The target is the FimD/PapC C-terminal domain-containing protein from Symbiopectobacterium.

Target sequence: MYGNEGSQTHWGEMSGSVIYLDGSLFPSNRINDAFIVVDTQGYADVPVRYENQLVGYTNQQGRLLIPWVTSHYPAKVEIDPLALPPDVDISGVETRLAVKEGSGTLASFAIKKVRSANIALRNSSGEALRVGTWITDETSGNTTISGYDGLVYFAHLGIHNRLSFTQEDGRRCHVQFSLPEQQFMPARIGPLTCQSDNQG

Starting minibinder: SLRLRFLRHRKFLEEKYDLDDEDDEDVIQEARIEAIQKAMNYIKSEEDLEELVEIFDDLKDFFDENLVEIFEAAIEFLKEKFENQ

Computed backbone of the complex, before any changes:
Amino acid sequence: MYGNEGSQTHWGEMSGSVIYLDGSLFPSNRINDAFIVVDTQGYADVPVRYENQLVGYTNQQGRLLIPWVTSHYPAKVEIDPLALPPDVDISGVETRLAVKEGSGTLASFAIKKVRSANIALRNSSGEALRVGTWITDETSGNTTISGYDGLVYFAHLGIHNRLSFTQEDGRRCHVQFSLPEQQFMPARIGPLTCQSDNQG
Amino acid sequence: SLRLRFLRHRKFLEEKYDLDDEDDEDVIQEARIEAIQKAMNYIKSEEDLEELVEIFDDLKDFFDENLVEIFEAAIEFLKEKFENQ
């Protein structure tokens, strides 16, 4: 008998089981039928439901083992997106899986970090933009309005960004900023003061 | 859904500002206004816009008159955008 941990179908003779799936090891004492490993792309503490029942939370690697799933019948696995940060895109929060008896599968949920920032904008006089000023991200064409204190929020930003808006006197204003390749929180940028039209 | 995006931003802002039910109502509502503003960035369809309108309608009684006008104008602009797709 080989203690092979590289396959769902191989078992040791110890008082428990170790599951090896997609490069991760999961200790389990009871693999009686089938199992599912949930993957939330490294996001921890995400609630997971199996057939509408809360079965646990993803660990620090964004993984959760569901060790007793009914084989051969599609079952609903879902995550609670409210536990995820506001700056991620989620393509689906549920999936249905059928697992063969004595085996397991990976339920992977697509979660993608969105590059975002809060930008403090000032007009050419150095004053905070008034509330409700329309700002355009020149690269994407996305538009939004400013809030209090000249603050504007953009999602889906690039590394190098250019924003534009119309000042109260009708003159156009442009600002530029860069974001790091990776960020863990929305960036805080500024205050940025309006650049004159002669910068082009 | 856009409502879920709004709720994630609201939760994040309430945690950032350490807000609970004992804080001043005005401060709590400012965080909710900020969450609406941020959620506007994620509107991709008429369905998303309808969800934003529902959220705004639930909260607009707490906005001052000027802010209500600004958001209503923004909503109308977005409605026209989707009608021309």

All structures and binding changes here are computed predictions, not laboratory measurements.

Problem 1. What does L67M, in the binder's helix 4, do?

Solution. Predicted binding is essentially unchanged, so the starting design remains the parent. Leucine grazes target Val131 and Tyr148; methionine packs against Tyr148 without evident benefit.

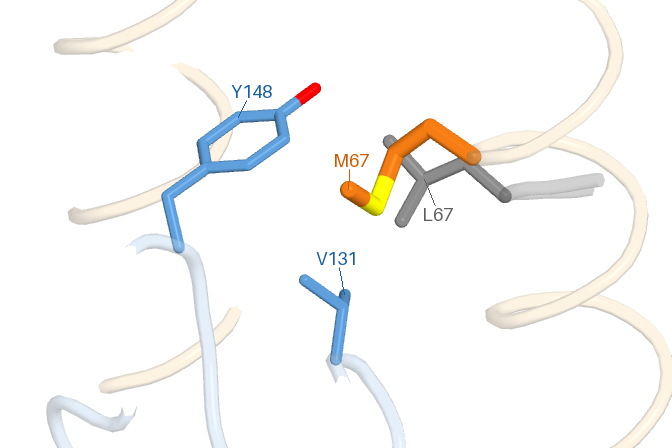
L67M, with the old side chain gray, the new one orange, and target Val131 and Tyr148 blue. The close-ups each come from a single predicted structure, whose polar contacts are dashed; a bond that most other predictions lack is treated as absent in the text.

Problem 2. How does K38F in helix 2 fare?

Solution. Predicted affinity holds level, and the parent stays. Phenylalanine retains lysine's packing against target Tyr153 but loses its hydrogen bond to target Asn118, which may be dispensable.

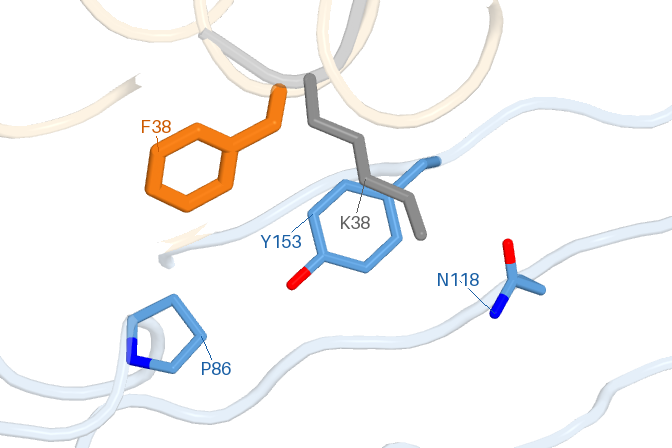
K38F with target Pro86, Asn118 and Tyr153.

Problem 3. What follows from N41D in helix 2?

Solution. It is predicted to destabilize the complex greatly, leaving no reliable pose. Asparagine hydrogen-bonds to the target backbone at Tyr153 and Ala155. Aspartate's charged side chain cannot donate hydrogen bonds, which probably explains the loss.

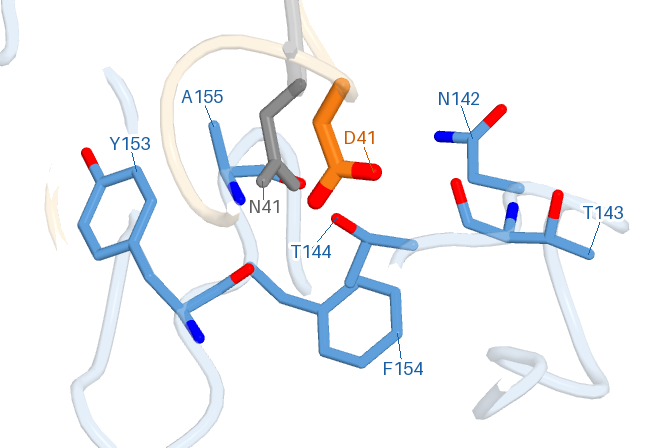
N41D laid onto the parent's pose, with target Tyr153, Phe154 and Ala155.

Problem 4. What happens with R5P in helix 1 plus I70V and F77E in helix 4?

Solution. Predicted affinity increases, and this mutant becomes the parent. Proline gives up arginine's backbone hydrogen bonds to the target and its salt bridge to target Asp89, while binder Leu4 gains packing against target Pro81 and Ile90. Valine still touches target Val131, and glutamate adds a hydrogen bond to target Trp134. No substitution can be credited individually.

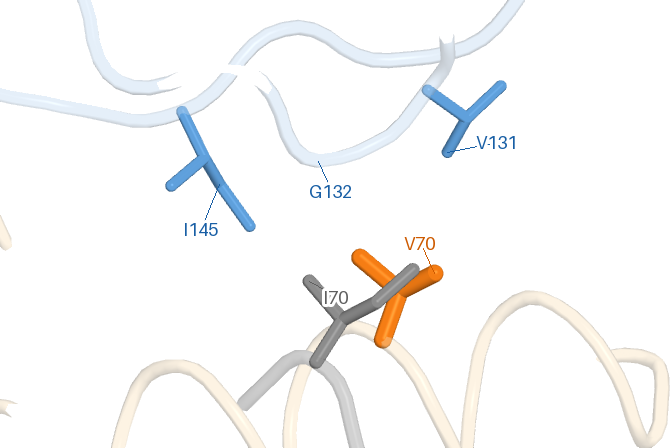
I70V with target Val131, Gly132 and Ile145.

Problem 5. How do R8D in helix 1, I33D in helix 2 and D64S in a loop act together?

Solution. Predicted binding is far weaker, and the mutant cannot be placed reliably. In the parent, Arg8 hydrogen-bonds to the target backbone at Pro85, Pro86 and Val88, while binder Ile33 and Asp64 contact target Tyr148. Aspartate likely suits those backbone carbonyls poorly, though any of the substitutions could contribute.

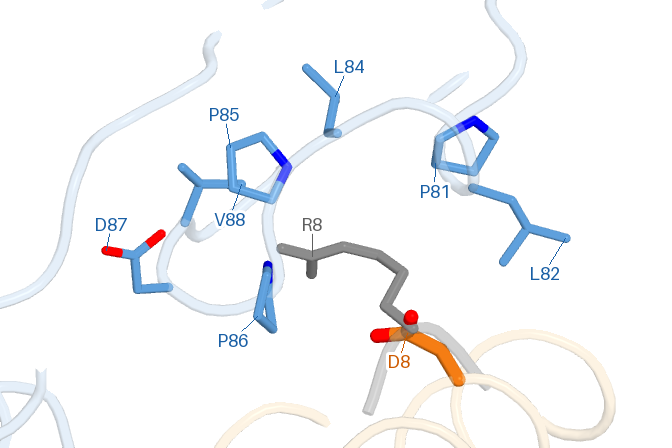
R8D laid onto the parent's pose, with target Pro85, Pro86 and Val88.

Problem 6. What do N66S, L67R and E77I do in helix 4?

Solution. They are expected to reduce affinity sharply. Serine loses the hydrogen bond to target Tyr148, and isoleucine loses the one to target Trp134. Arginine makes its own bond to Tyr148, apparently without compensating.

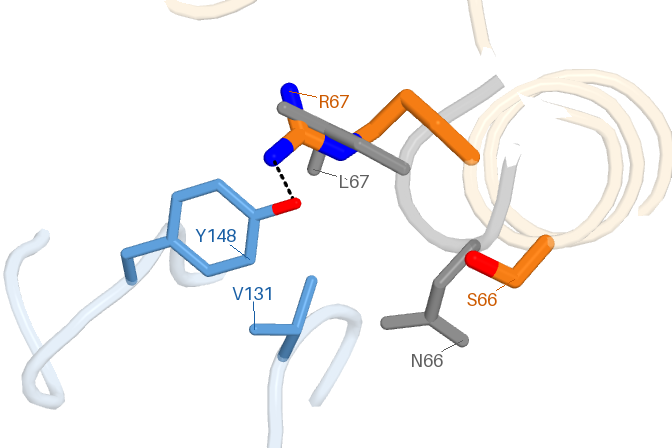
L67R and N66S with target Val131 and Tyr148.

Problem 7. What is the effect of R8E alone?

Solution. Predicted affinity decreases steeply. Glutamate only brushes target Pro81, Pro86, Val88 and Ile90, losing arginine's packing and backbone hydrogen bonds. This isolates binder Arg8 and suggests that the site needs its long, positive side chain with several hydrogen-bond donors.

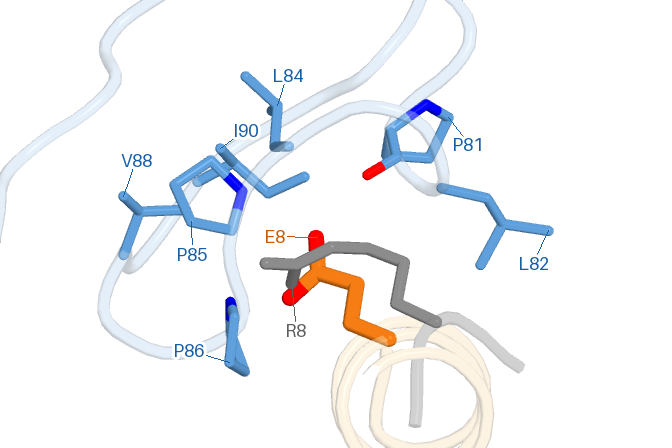
R8E with target Pro81, Pro86, Val88 and Ile90.

Problem 8. How does a mutant with L7F in helix 1 and F71Y and E77K in helix 4 compare?

Solution. Its predicted binding is much weaker. Phenylalanine stays at the edge of target Leu82, and tyrosine preserves packing against target Ile145. Lysine loses the hydrogen bond to target Trp134. That loss, or a hydroxyl beside nonpolar Ile145, may be responsible.

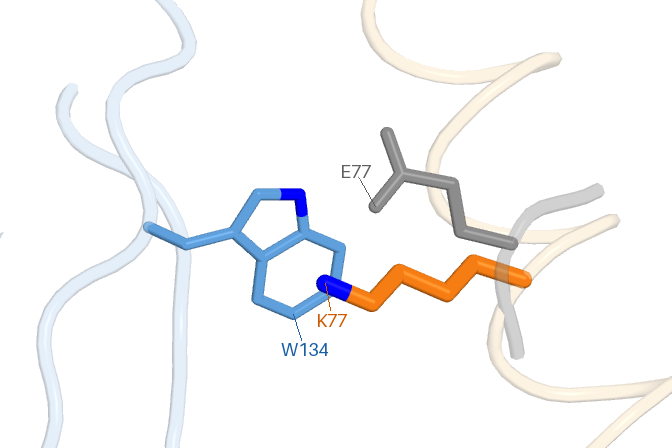
E77K with target Trp134.

Problem 9. What does Y42T in helix 2 change?

Solution. Predicted affinity hardly moves, so the parent is kept. Threonine loses tyrosine's hydrogen bond to target Asp89 and most contact with target His156, suggesting that both contribute little.

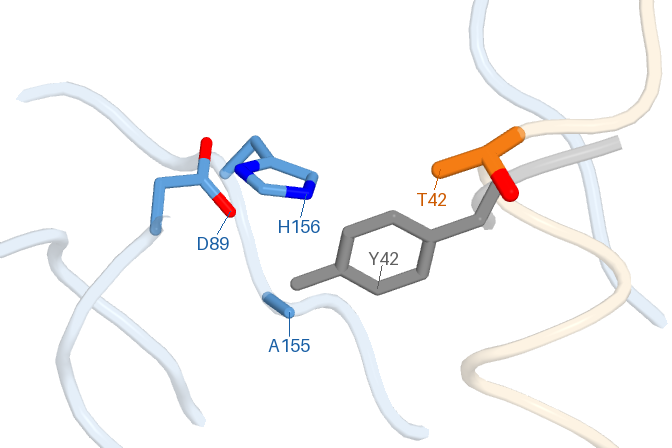
Y42T with target Asp89, Ala155 and His156.

Problem 10. What results from R8A, E34D and E77H, in helices 1, 2 and 4?

Solution. The combination is predicted to destabilize the complex severely, and no dependable pose emerges. Alanine cannot reproduce arginine's hydrogen bonds, a plausible cause. Disturbing binder Glu34 against target Tyr153, or binder Glu77 against target Trp134, may also matter.

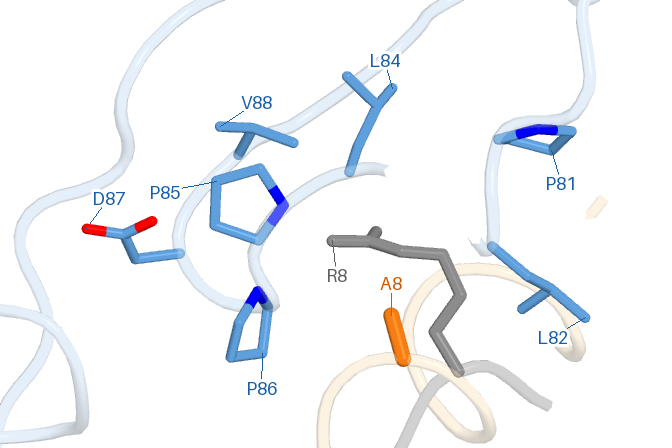
R8A with target Pro81, Pro85, Pro86 and Val88.

Problem 11. How does R32Y in helix 2 fare?

Solution. It is predicted to stabilize the complex, and this mutant becomes the parent. Neither side chain consistently touches the target. Binder Phe12 gains packing against target Pro186, but contacts at the substituted position do not explain the improvement.

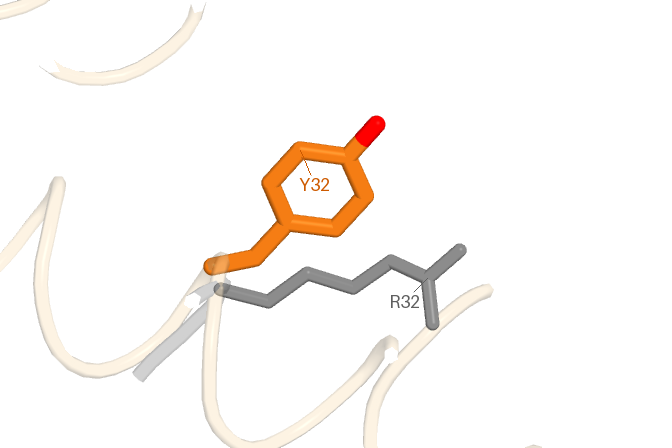
R32Y, with no target residue close enough to draw.

Problem 12. What do R8N, K38R and A74L, in helices 1, 2 and 4, do?

Solution. Predicted affinity decreases greatly. Asparagine touches target Leu82 and Pro86 but makes none of the backbone bonds of binder Arg8, probably for lack of reach. Binder Arg38 lacks lysine's bond to target Pro86, while leucine keeps alanine's partners, target Trp134 and Ile145.

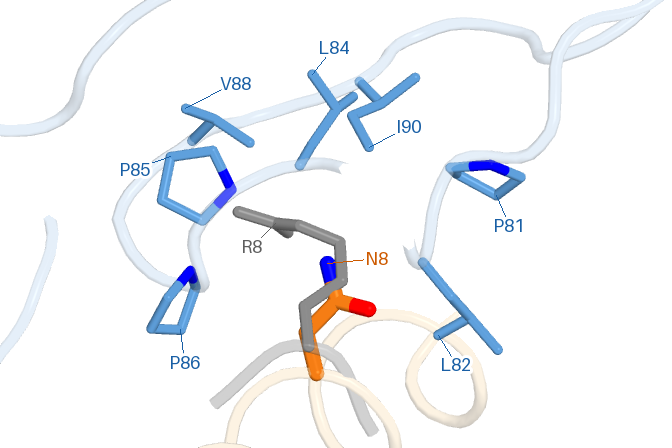
R8N with target Pro81, Leu82, Pro86 and Val88.

Problem 13. What is the effect of Q37N in helix 2?

Solution. Predicted binding is far weaker. Glutamine hydrogen-bonds to the target backbone at Ile145, Leu151 and Tyr153, whereas asparagine bonds only to target Thr144. The same amide, on a side chain one methylene shorter, apparently cannot reach those strands' backbone groups.

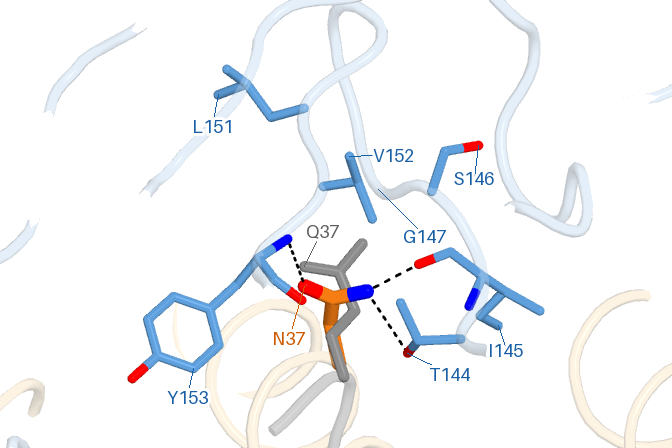
Q37N with target Thr144, Ile145, Leu151 and Tyr153.

Problem 14. What happens with L7N, R8V and A74G?

Solution. They are expected to reduce affinity substantially. Asparagine loses a marginal contact with target Leu82. Valine packs against Leu82 but lacks arginine's donors, and glycine scarcely reaches target Trp134. Lost hydrogen bonds and reduced packing may both count.

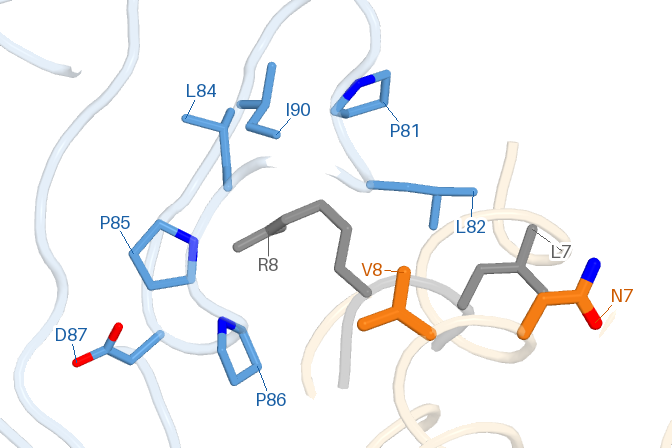
R8V and L7N with target Pro81, Leu82 and Pro86.

Problem 15. How does I33T combine with L67M and L78M in helix 4?

Solution. Predicted binding is about the same, and the parent stays. Threonine remains peripheral, binder Met67 packs against target Val131, Gly147 and Tyr148, and binder Met78 still meets target Trp134. Methionine seems an adequate nonpolar replacement for both leucines.

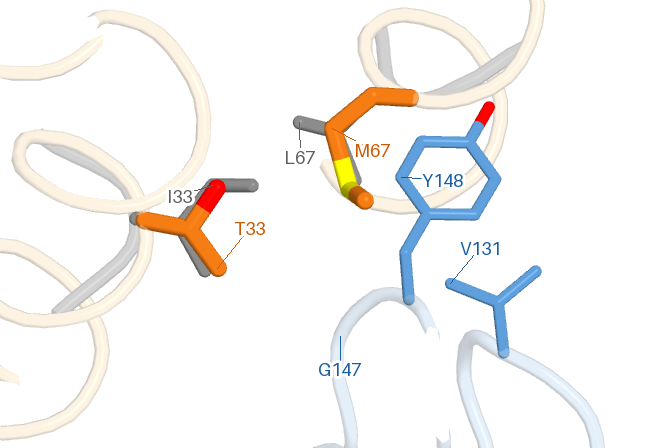
L67M and I33T with target Val131, Gly147 and Tyr148.

Problem 16. What does Q37K do?

Solution. It is predicted to destabilize the complex greatly, with no trustworthy pose. Glutamine's neutral amide can both donate and accept hydrogen bonds at the target's strands. Lysine only donates, and its charge is probably costly to bury.

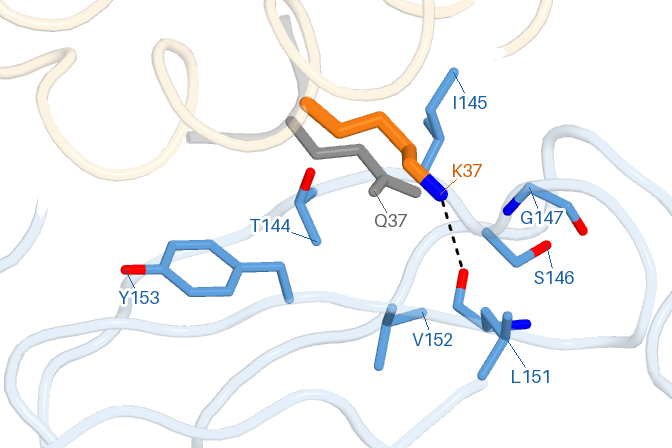
Q37K with target Ile145, Leu151 and Tyr153.

Problem 17. What follows from R8K, M40Q and A74Y, in helices 1, 2 and 4?

Solution. Predicted affinity decreases sharply. Of arginine's backbone bonds, lysine retains only that to target Pro85, hinting that positive charge is insufficient. Glutamine and tyrosine add hydrogen bonds to target Thr143 and Thr144, but methionine's packing against target Trp134 and Ile145 disappears. These effects cannot be separated.

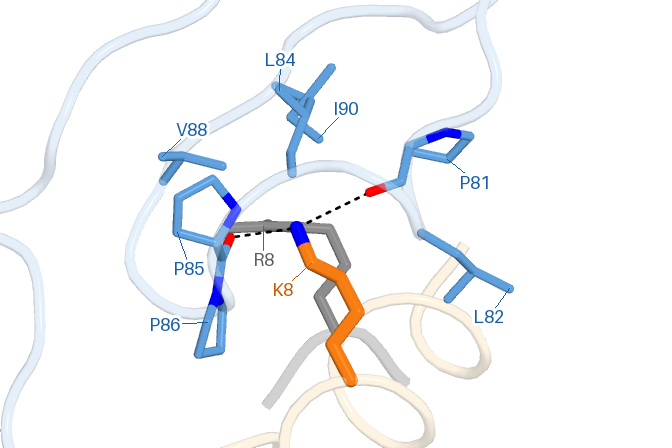
R8K with target Pro81, Leu82, Pro85 and Val88.

Problem 18. How do L4I, E30W and A74G, in helices 1, 2 and 4, fare?

Solution. Predicted binding is weaker. Tryptophan removes a negative charge near target Asp149 and packs against target Tyr148. However, isoleucine loses target Ile90, and glycine gives up most packing against target Trp134 and Ile145, which may outweigh any gain.

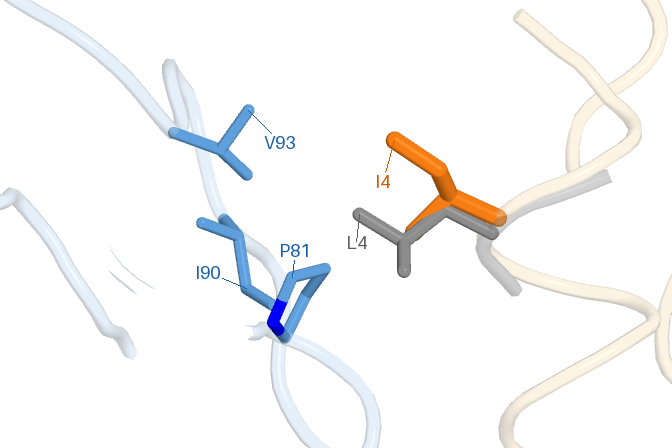
L4I with target Pro81, Ile90 and Val93.

The best design carries R5P, R32Y, I70V and F77E, and its predicted binding is far stronger than the starting design's.

Final sequence: SLRLPFLRHRKFLEEKYDLDDEDDEDVIQEAYIEAIQKAMNYIKSEEDLEELVEIFDDLKDFFDENLVEVFEAAIEELKEKFENQ

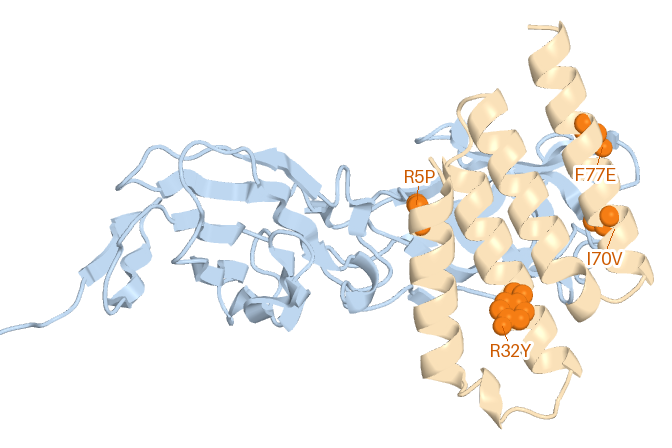
The final complex, with the target pale blue, the binder pale orange and the substituted side chains as orange spheres.

The predictions favor a binder whose side chains hydrogen-bond to the target's backbone. Binder Arg8 supplies a long, branched donor to target Pro81, Pro85 and Val88. Binder Gln37 reaches target Ile145, Leu151 and Tyr153 with a neutral amide, and binder Asn41 offers another to target Tyr153 and Ala155.

Around these anchors, the predictions favor nonpolar packing by binder Met40, Phe71 and Ala74 on the patch formed by target Trp134 and Ile145. They also favor hydrogen bonds from binder Glu77 to target Trp134, and from binder Asp64 and Asn66 to target Tyr148. These preferences are less certain because they come from combined substitutions. Binder positions 38, 42 and 67 tolerate phenylalanine, threonine and methionine, respectively. The changes to avoid are replacing binder Arg8, shortening binder Gln37, and putting a charge in place of either anchoring amide.